# Shaping a nanobody against a TLDc domain

The surface this nanobody covers is a stretch of beta strands and neighboring loops, largely hydrophobic but dotted with charges, on a TLDc domain-containing protein from Coregonus.

Target sequence: MGGMDCSTSTLTVIRDNYGQVFGAFCPTTLRISLSYYGTGHTFLFSFSPQLQVYEWKFSNSFFVKGSPDYLAFGGGGGLFGLWLDDGLIHGRSQRCDTFDNDVLSSSDDFLINDLEVWAIS

Starting nanobody: QVQLQESGGGLVQAGGSLRLSCAASGTIADFKAMGWYRQAPGKERELVAGISFLGGTAYADSVKSRFTISRDNAKNTVYLQMNSLKPEDTAVYYCAAARSGERGSNYWGQGTQVTVSS

Here is the predicted structure of the unmutated complex.
Amino acid sequence: MGGMDCSTSTLTVIRDNYGQVFGAFCPTTLRISLSYYGTGHTFLFSFSPQLQVYEWKFSNSFFVKGSPDYLAFGGGGGLFGLWLDDGLIHGRSQRCDTFDNDVLSSSDDFLINDLEVWAIS
Amino acid sequence: QVQLQESGGGLVQAGGSLRLSCAASGTIADFKAMGWYRQAPGKERELVAGISFLGGTAYADSVKSRFTISRDNAKNTVYLQMNSLKPEDTAVYYCAAARSGERGSNYWGQGTQVTVSS
């Protein structure tokens, strides 16, 4: 997973196999890390099926995790707000403690039709 | 209290173009996402295009390459440039915005009719 320097914010936008559009904002570059990283400025968003923004609920600090096997935003209790596999083919979204988000897609599991990453400094 | 006002709709021939505008009033500091949605008779409202506060955009497949969403931060206005219009684009178009920290409290404009004749 590529990244910019540490002053760069990242916006990930996904369109799935149901036609829904959603994603995550991260105030830092996306990277592989042994632990969660990011800050409380991290949020999830959806343009469809609902127009919503899901910000930090101050419940934990599980903002971003970049495992070799997946990239995830939001966590707690074994659930991820937005989870993307290493091939960027399959994704999952569940309500997580970090953002108290709705499921971002029409289903907990989805296929990724398009993914864009915007680097913003 | 935020209000959204759409303009630019109307009747246009197939293949033509229209530019919709959505001017926001009141406080806009917390808008993280804004977008254009449409609803044709007998159909559910669907996303047309979205734009984040940082400029990232997304489009429905049916309008990709023909429509362009943009924003003018100085004017608190979001635009939808619609080119190569088809009769299937006929719908009421709504501007919408999601505020930071709000769920189920989206702001929606009243809608503007776009009619594309063949």
């Amino acid at each position: 997973m590529g990244g910019m320097d540490c002053s760069t914010s990242t916006l990930t936008v996904i369109r799935d196999n149901y036609g829904q559009v959603f994603g995550a904002f991260c105030p830092t570059t996306l990277r592989i890390s042994l632990s969660y990283y990011g800050t409380g400025h991290t949020f999830l968003f959806s343009f469809s099926p609902q127009l919503q923004v899901y910000e930090w609920k101050f419940s934990n600090s599980f903002f971003v995790k970049g495992s070799p096997d997946y990239l995830a935003f939001g966590g707690g209790g074994g659930l991820f707000g937005l989870w993307l596999d290493d091939g960027l083919i399959h994704g999952r979204s569940q309500r997580c403690d970090t953002f108290d988000n709705d499921v971002l897609s029409s289903s907990d599991d989805f296929l990724i039709n398009d993914l864009e990453v915007w680097a913003i400094s | 209290q935020v209000q959204l006002q759409e303009s630019g709709g109307g009747l246009v021939q197939a293949g033509g173009s229209l530019r919709l505008s959505c001017a926001a009033s009141g406080t806009i500091a917390d808008f993280k996402a804004m977008g254009w949605y449409r609803q044709a008779p007998g159909k559910e409202r669907e996303l047309v295009a979205g734009i984040s506060f940082l400029g990232g955009t997304a489009y429905a497949d049916s309008v990709k390459s023909r429509f362009t969403i943009s924003r003018d931060n100085a004017k608190n206005t979001v635009y939808l440039q619609m080119n190569s219009l088809k009769p299937e684009d006929t719908a009421v178009y709504y501007c919408a915005a999601a505020r930071s920290g709000e769920r189920g409290s989206n702001y929606w404009g009243q809608g503007t009719q776009v009619t594309v004749s063949s």

Residues are numbered sequentially along each chain, not by an antibody scheme. All structures and effects on binding are computed estimates, untested by experiment. Each variant is built on, and compared with, the best design so far.

## Ala33Val

Is Ala33Val worth pursuing for binding? Yes, it is predicted to bind better, and it is kept. In CDR1, alanine rests against the target's Phe47, while valine also reaches Phe45. Its two extra methyl groups probably fill space beside these rings.

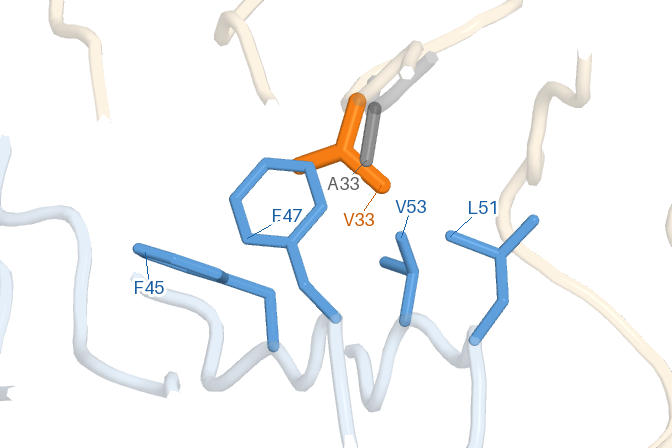
Ala33Val beside the target's Phe45, Phe47, Leu51 and Val53, with the old side chain gray, the new one orange and target residues blue. These views use one predicted model apiece and draw its polar contacts as dashes; the discussion ignores those that don't recur across predictions.

## Ile51Arg

Does binding go down after Ile51Arg? Yes, in the prediction, so isoleucine stays. Either residue only grazes the target's Phe47, but the binder's Phe53 loses the target's Phe25. Replacing a hydrophobic side chain with a long, charged one may unsettle CDR2.

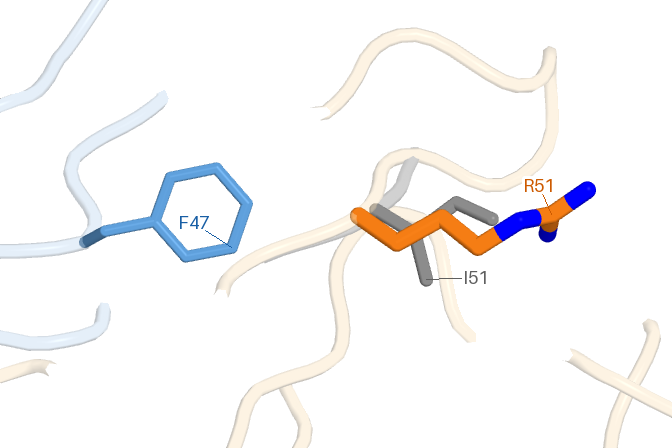
Ile51Arg with the target's Phe47.

## Gly56Ile

With Gly56Ile, would the complex be more or less stable? More stable, as modeled, and the change is carried forward. Glycine in CDR2 hardly reaches the target's Leu11 and Trp118, whereas isoleucine nestles against both, and the binder's Tyr59 gains a backbone hydrogen bond to the target's Arg15. The added hydrophobic contact apparently outweighs losses at the binder's Ser52 and Arg103.

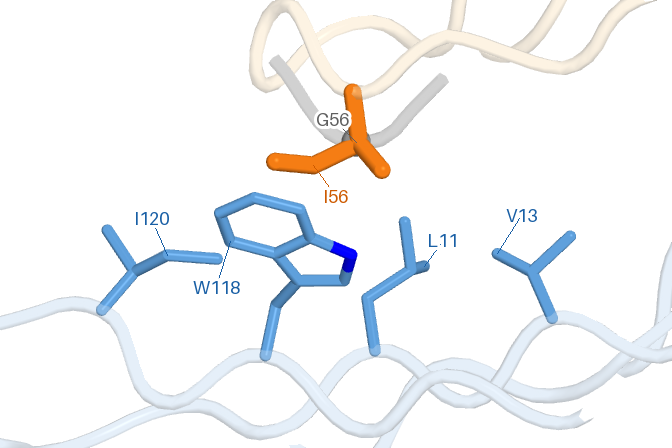
Gly56Ile among the target's Leu11, Val13, Trp118 and Ile120.

## Phe53Tyr

What does Phe53Tyr do to affinity? It sharply reduces predicted affinity, and is dropped. In CDR2, phenylalanine contacts the target's Phe25 and Phe43, but tyrosine keeps only Phe43. The binder's Tyr59 also loses its hydrogen bond, though Arg103 recovers polar contacts. The added hydroxyl probably suits this nonpolar spot poorly.

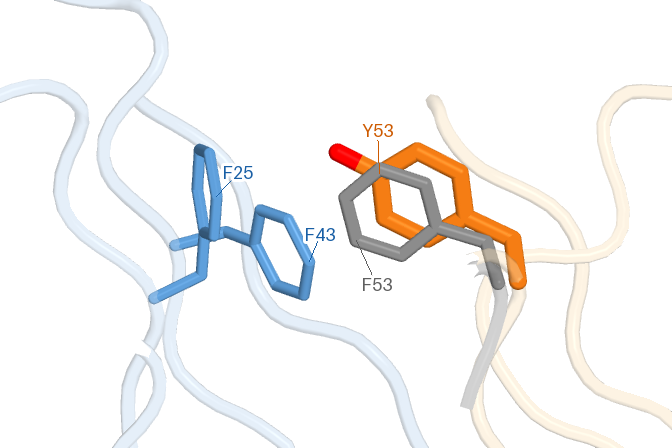
Phe53Tyr with the target's Phe25 and Phe43.

## Gly50Leu/Ala98Trp

How would binding shift with Gly50Leu/Ala98Trp? It is expected to weaken greatly, so neither is kept. Beforehand, Gly50 in CDR2 skims the target's Phe47, and Ala98 in CDR3 sits against its Leu51. The variant cannot be placed reliably on the target. Crowding is plausible, but this pair cannot show which change is responsible.

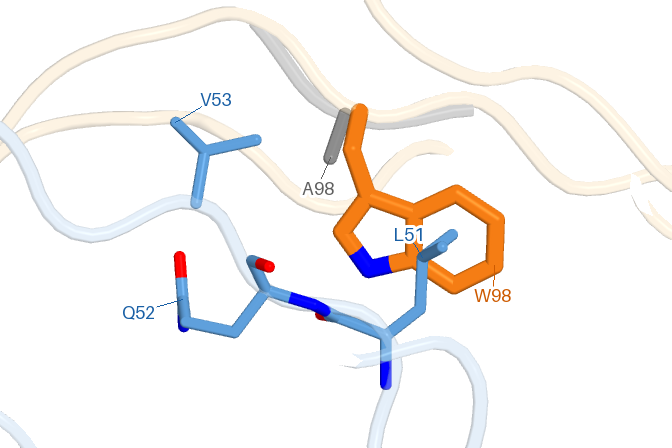
Ala98Trp laid onto the earlier design's pose, with the target's Leu51, Gln52 and Val53.

## Ala96Ser

Does Ala96Ser merit pursuing? No, predicted binding is far worse, and alanine stays. At the base of CDR3, it lightly touches the target's Leu51. With serine, no dependable binding arrangement emerges, so contacts cannot explain the drop. A hydroxyl may be unwelcome in these nonpolar surroundings.

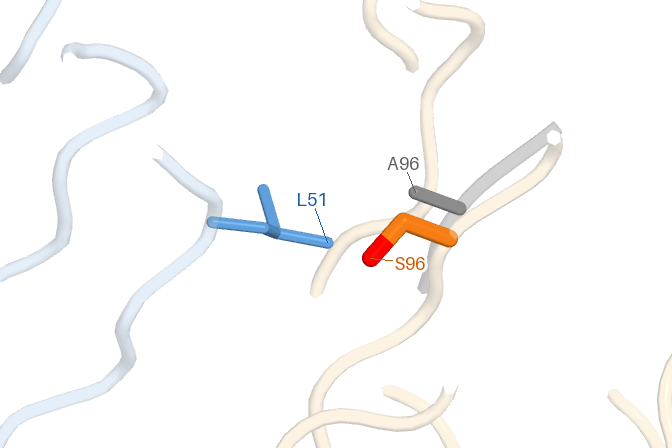
Ala96Ser near the target's Leu51.

## Gly104Leu

Does binding fall with Gly104Leu? Yes, steeply in the model, so glycine remains. Neither residue holds a lasting contact with the target here, leaving the result unexplained by contacts. CDR3 may need a backbone shape that glycine adopts more easily.

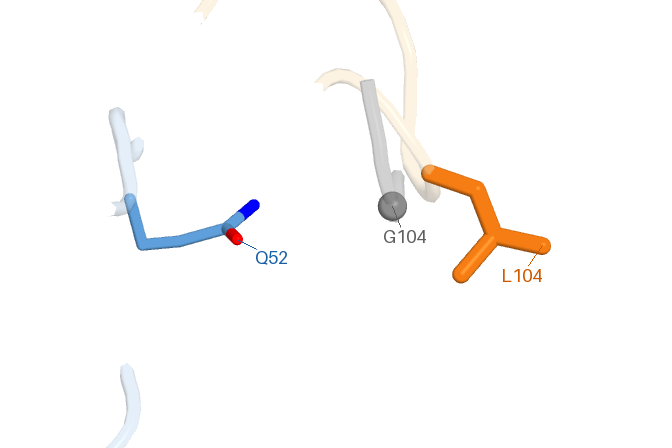
Gly104Leu near the target's Gln52.

## Ala97Pro

Would Ala97Pro make the complex more or less stable? Much less stable, by prediction, and it is discarded. Alanine just brushes the target's Leu51, and the proline variant's placement is uncertain. Proline restricts the backbone and lacks an amide hydrogen, which could distort the strand leading into CDR3.

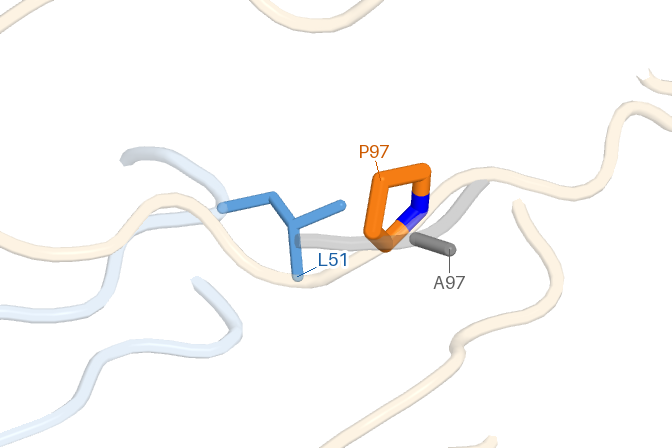
Ala97Pro laid onto the earlier design's pose, with the target's Leu51.

## Ile56Phe

How does Ile56Phe affect affinity? Computed affinity drops greatly, so isoleucine stays. The ring keeps the target's Leu11 and Trp118 and adds Val13 and Glu116, so the longer reach alone does not explain the loss. This site seems to reward a branched aliphatic group, while a rigid ring reaching acidic Glu116 may fit badly.

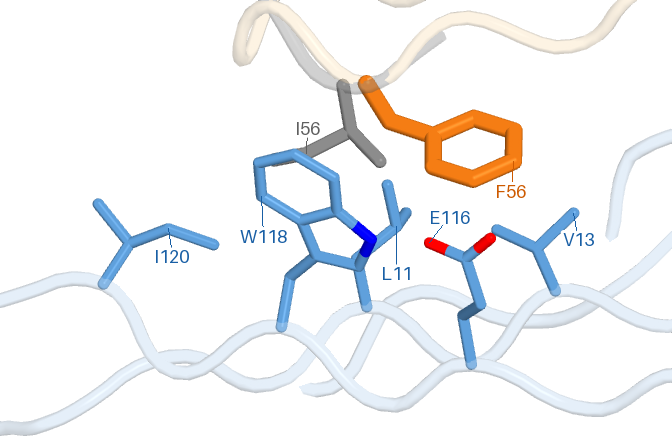
Ile56Phe among the target's Leu11, Val13, Glu116, Trp118 and Ile120.

## Ala98Gly

Which way would Ala98Gly move binding? It is predicted to weaken it, so alanine remains. Its methyl group presses on the target's Leu51, whereas glycine only skims Leu51 and Val53. Contacts gained by the binder's Tyr37 and Arg103 apparently do not make up for that small hydrophobic support.

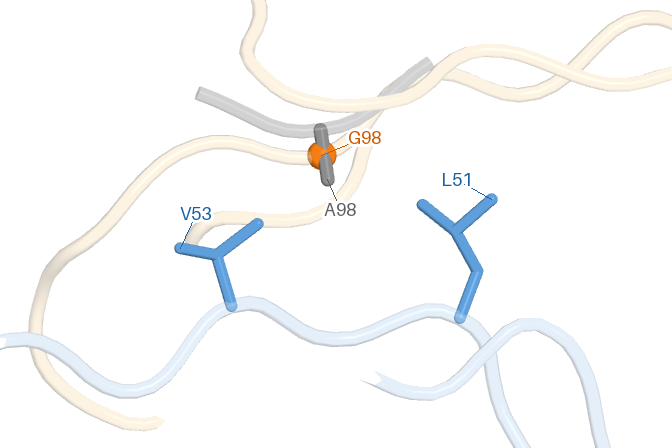
Ala98Gly with the target's Leu51 and Val53.

## Ser100Trp

Is Ser100Trp worth taking further? No, it is modeled to bind far worse. In CDR3, serine touches and hydrogen bonds to the target's Glu55. Tryptophan lies against Glu55 and Phe43 but loses the bond, and its bulk may crowd the loop.

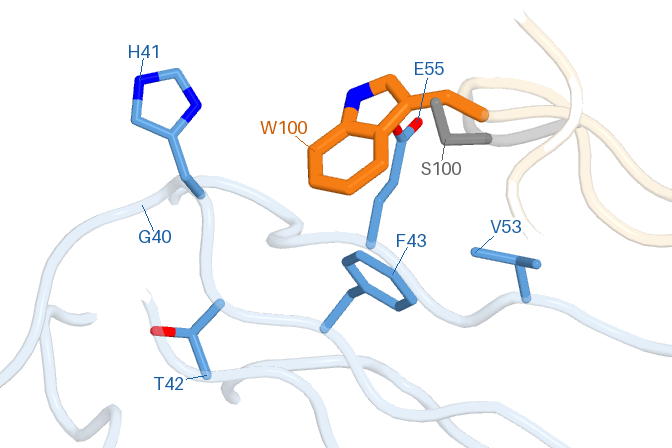
Ser100Trp near the target's Phe43, Val53 and Glu55.

## Ser100Gly

Does binding decline after Ser100Gly? No, predicted binding rises instead, and glycine is kept. It also gives up the hydrogen bond, only brushing the target's Val53 and Glu55. Meanwhile, the binder's Arg103 regains a hydrogen bond to the target's Asp100 backbone and a salt bridge with its Asp102. Taken with the tryptophan result, this suggests that room or flexibility matters more here than serine's bond.

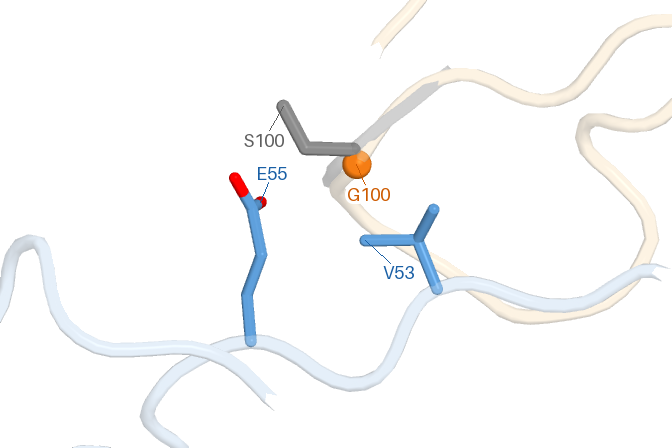
Ser100Gly with the target's Val53 and Glu55.

## Gly101Leu

Would the complex gain or lose stability with Gly101Leu? It is predicted to lose stability, so glycine stays. Its backbone hydrogen bonds to the target's Glu55, which leucine scarcely contacts. A side chain probably hinders this close approach by CDR3.

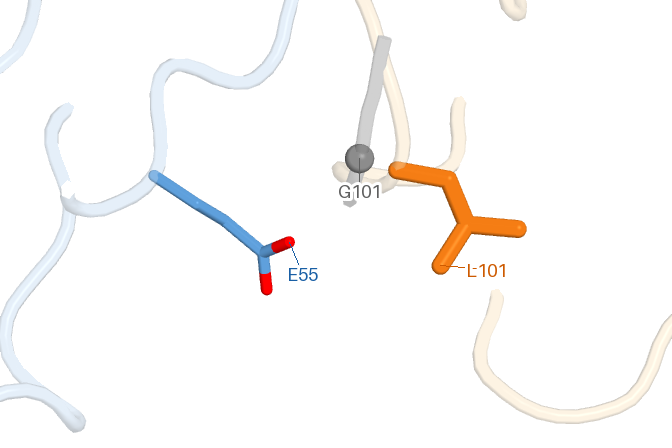
Gly101Leu with the target's Glu55.

## Ser52Thr/Asn106Thr

What does Ser52Thr/Asn106Thr do to affinity? It raises predicted affinity, and both changes are carried forward. In CDR2, Thr52 settles against the target's Leu11 and Phe47, which serine only grazes. In CDR3, Thr106 keeps asparagine's hydrogen bond to the target's Leu51 backbone and adds packing against that residue, as does the binder's Tyr37. Threonine's methyl group plausibly suits both sites, but neither change can be credited alone.

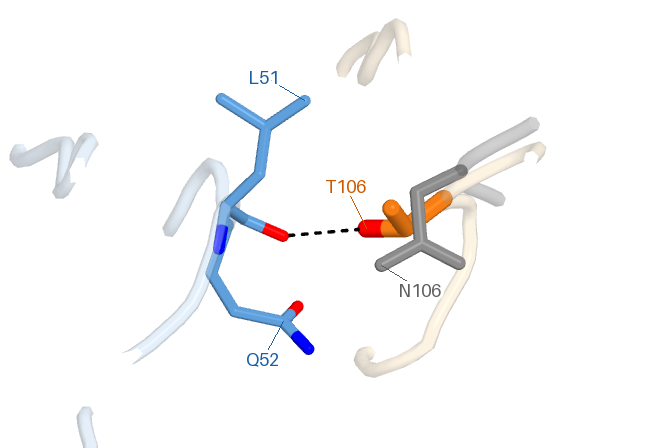
Asn106Thr with the target's Leu51 and Gln52.

## Gly55Asp/Glu102Leu

How would binding respond to Gly55Asp/Glu102Leu? It is expected to stay about level, and the pair is not adopted. Position 55 in CDR2 makes no consistent target contact either way. In CDR3, Leu102 gains a backbone hydrogen bond to the target's Lys57, which glutamate hardly touches. The effects may be small or may cancel.

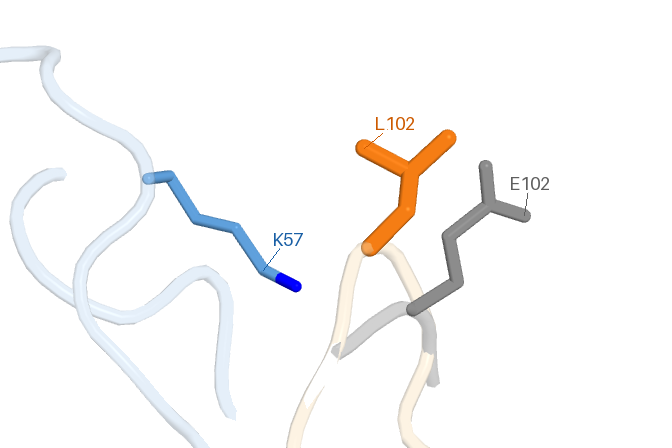
Glu102Leu with the target's Lys57.

## Lys32Arg/Glu102Leu

Is Lys32Arg/Glu102Leu worth pursuing? Not for predicted binding, which is about unchanged, so the best design so far stands. In CDR1, Arg32 keeps lysine's contacts with the target's Phe43 and Val53 and adds a salt bridge to Glu55. Leu102 lies against the target's Lys57 and Phe58. However, the binder's Arg103 loses its bonds to the target's Asp100 and Asp102, perhaps offsetting the gains.

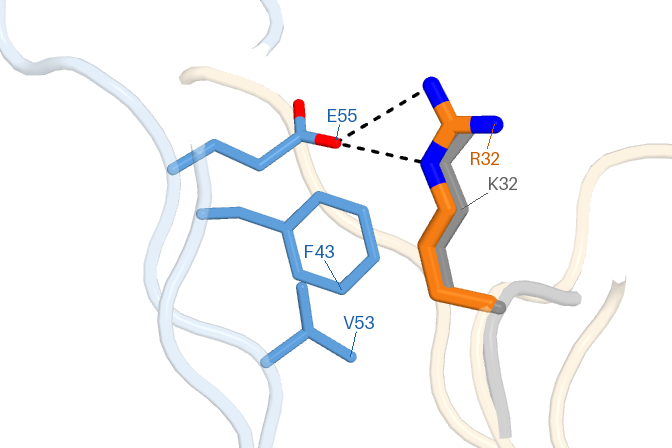
Lys32Arg with the target's Phe43, Val53 and Glu55.

## Gly50Leu

Does binding go down with Gly50Leu alone? Yes, the predicted fall is large, and glycine stays. Leucine presses on the target's Phe47, but the binder's Thr52 loses that ring and Arg103 loses its salt bridge to the target's Asp102. Leucine probably wedges into an already close fit. That could also account for Gly50Leu/Ala98Trp, leaving tryptophan's own effect unknown.

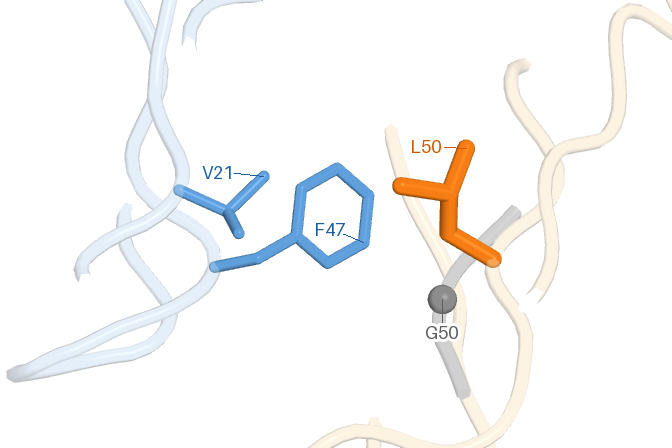
Gly50Leu with the target's Val21 and Phe47.

## What this target wants from a binder

The best design overall carries Ala33Val/Ser52Thr/Gly56Ile/Ser100Gly/Asn106Thr. It has a confidently modeled interface and is predicted to bind far better than the starting nanobody.

Final sequence: QVQLQESGGGLVQAGGSLRLSCAASGTIADFKVMGWYRQAPGKERELVAGITFLGITAYADSVKSRFTISRDNAKNTVYLQMNSLKPEDTAVYYCAAARGGERGSTYWGQGTQVTVSS

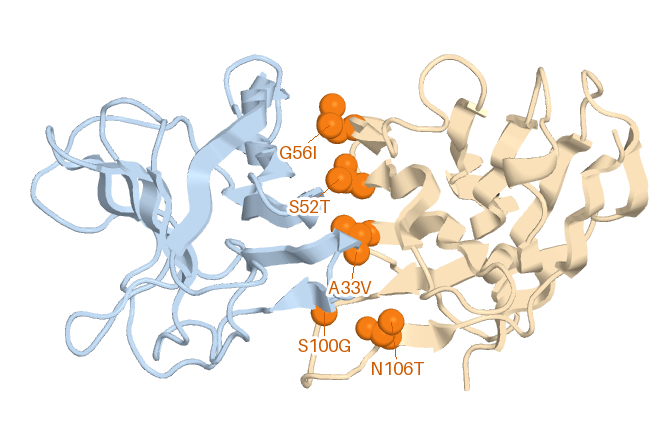
The final complex, with the target pale blue, the binder pale orange and side chains that differ from the start as orange spheres.

The predictions favor closely fitted hydrophobic side chains: Val33 against the target's Phe45, Phe47 and Leu51, Ile56 against its Leu11 and Trp118, and Phe53 against its Phe25 and Phe43. Around the target's Leu51, they favor alanine at binder positions 96 to 98, and the threonines at 52 and 106 help as a pair. The binder's Tyr37, Leu47 and Leu54 add further packing, though they are never varied.

Polar contacts surround this core, with the binder's Tyr59 bonding to the target's Arg15, Gly101 to its Glu55 and Lys57, and Arg103 to its Asp100 and Asp102. The models prefer glycine at binder positions 50, 100, 101 and 104, probably for room or backbone freedom. They disfavor bulk at those sites, phenylalanine at 56, added hydroxyls at 53 and 96, arginine at 51 and proline at 97. Extra contact appears to help only when the side chain fits the space available.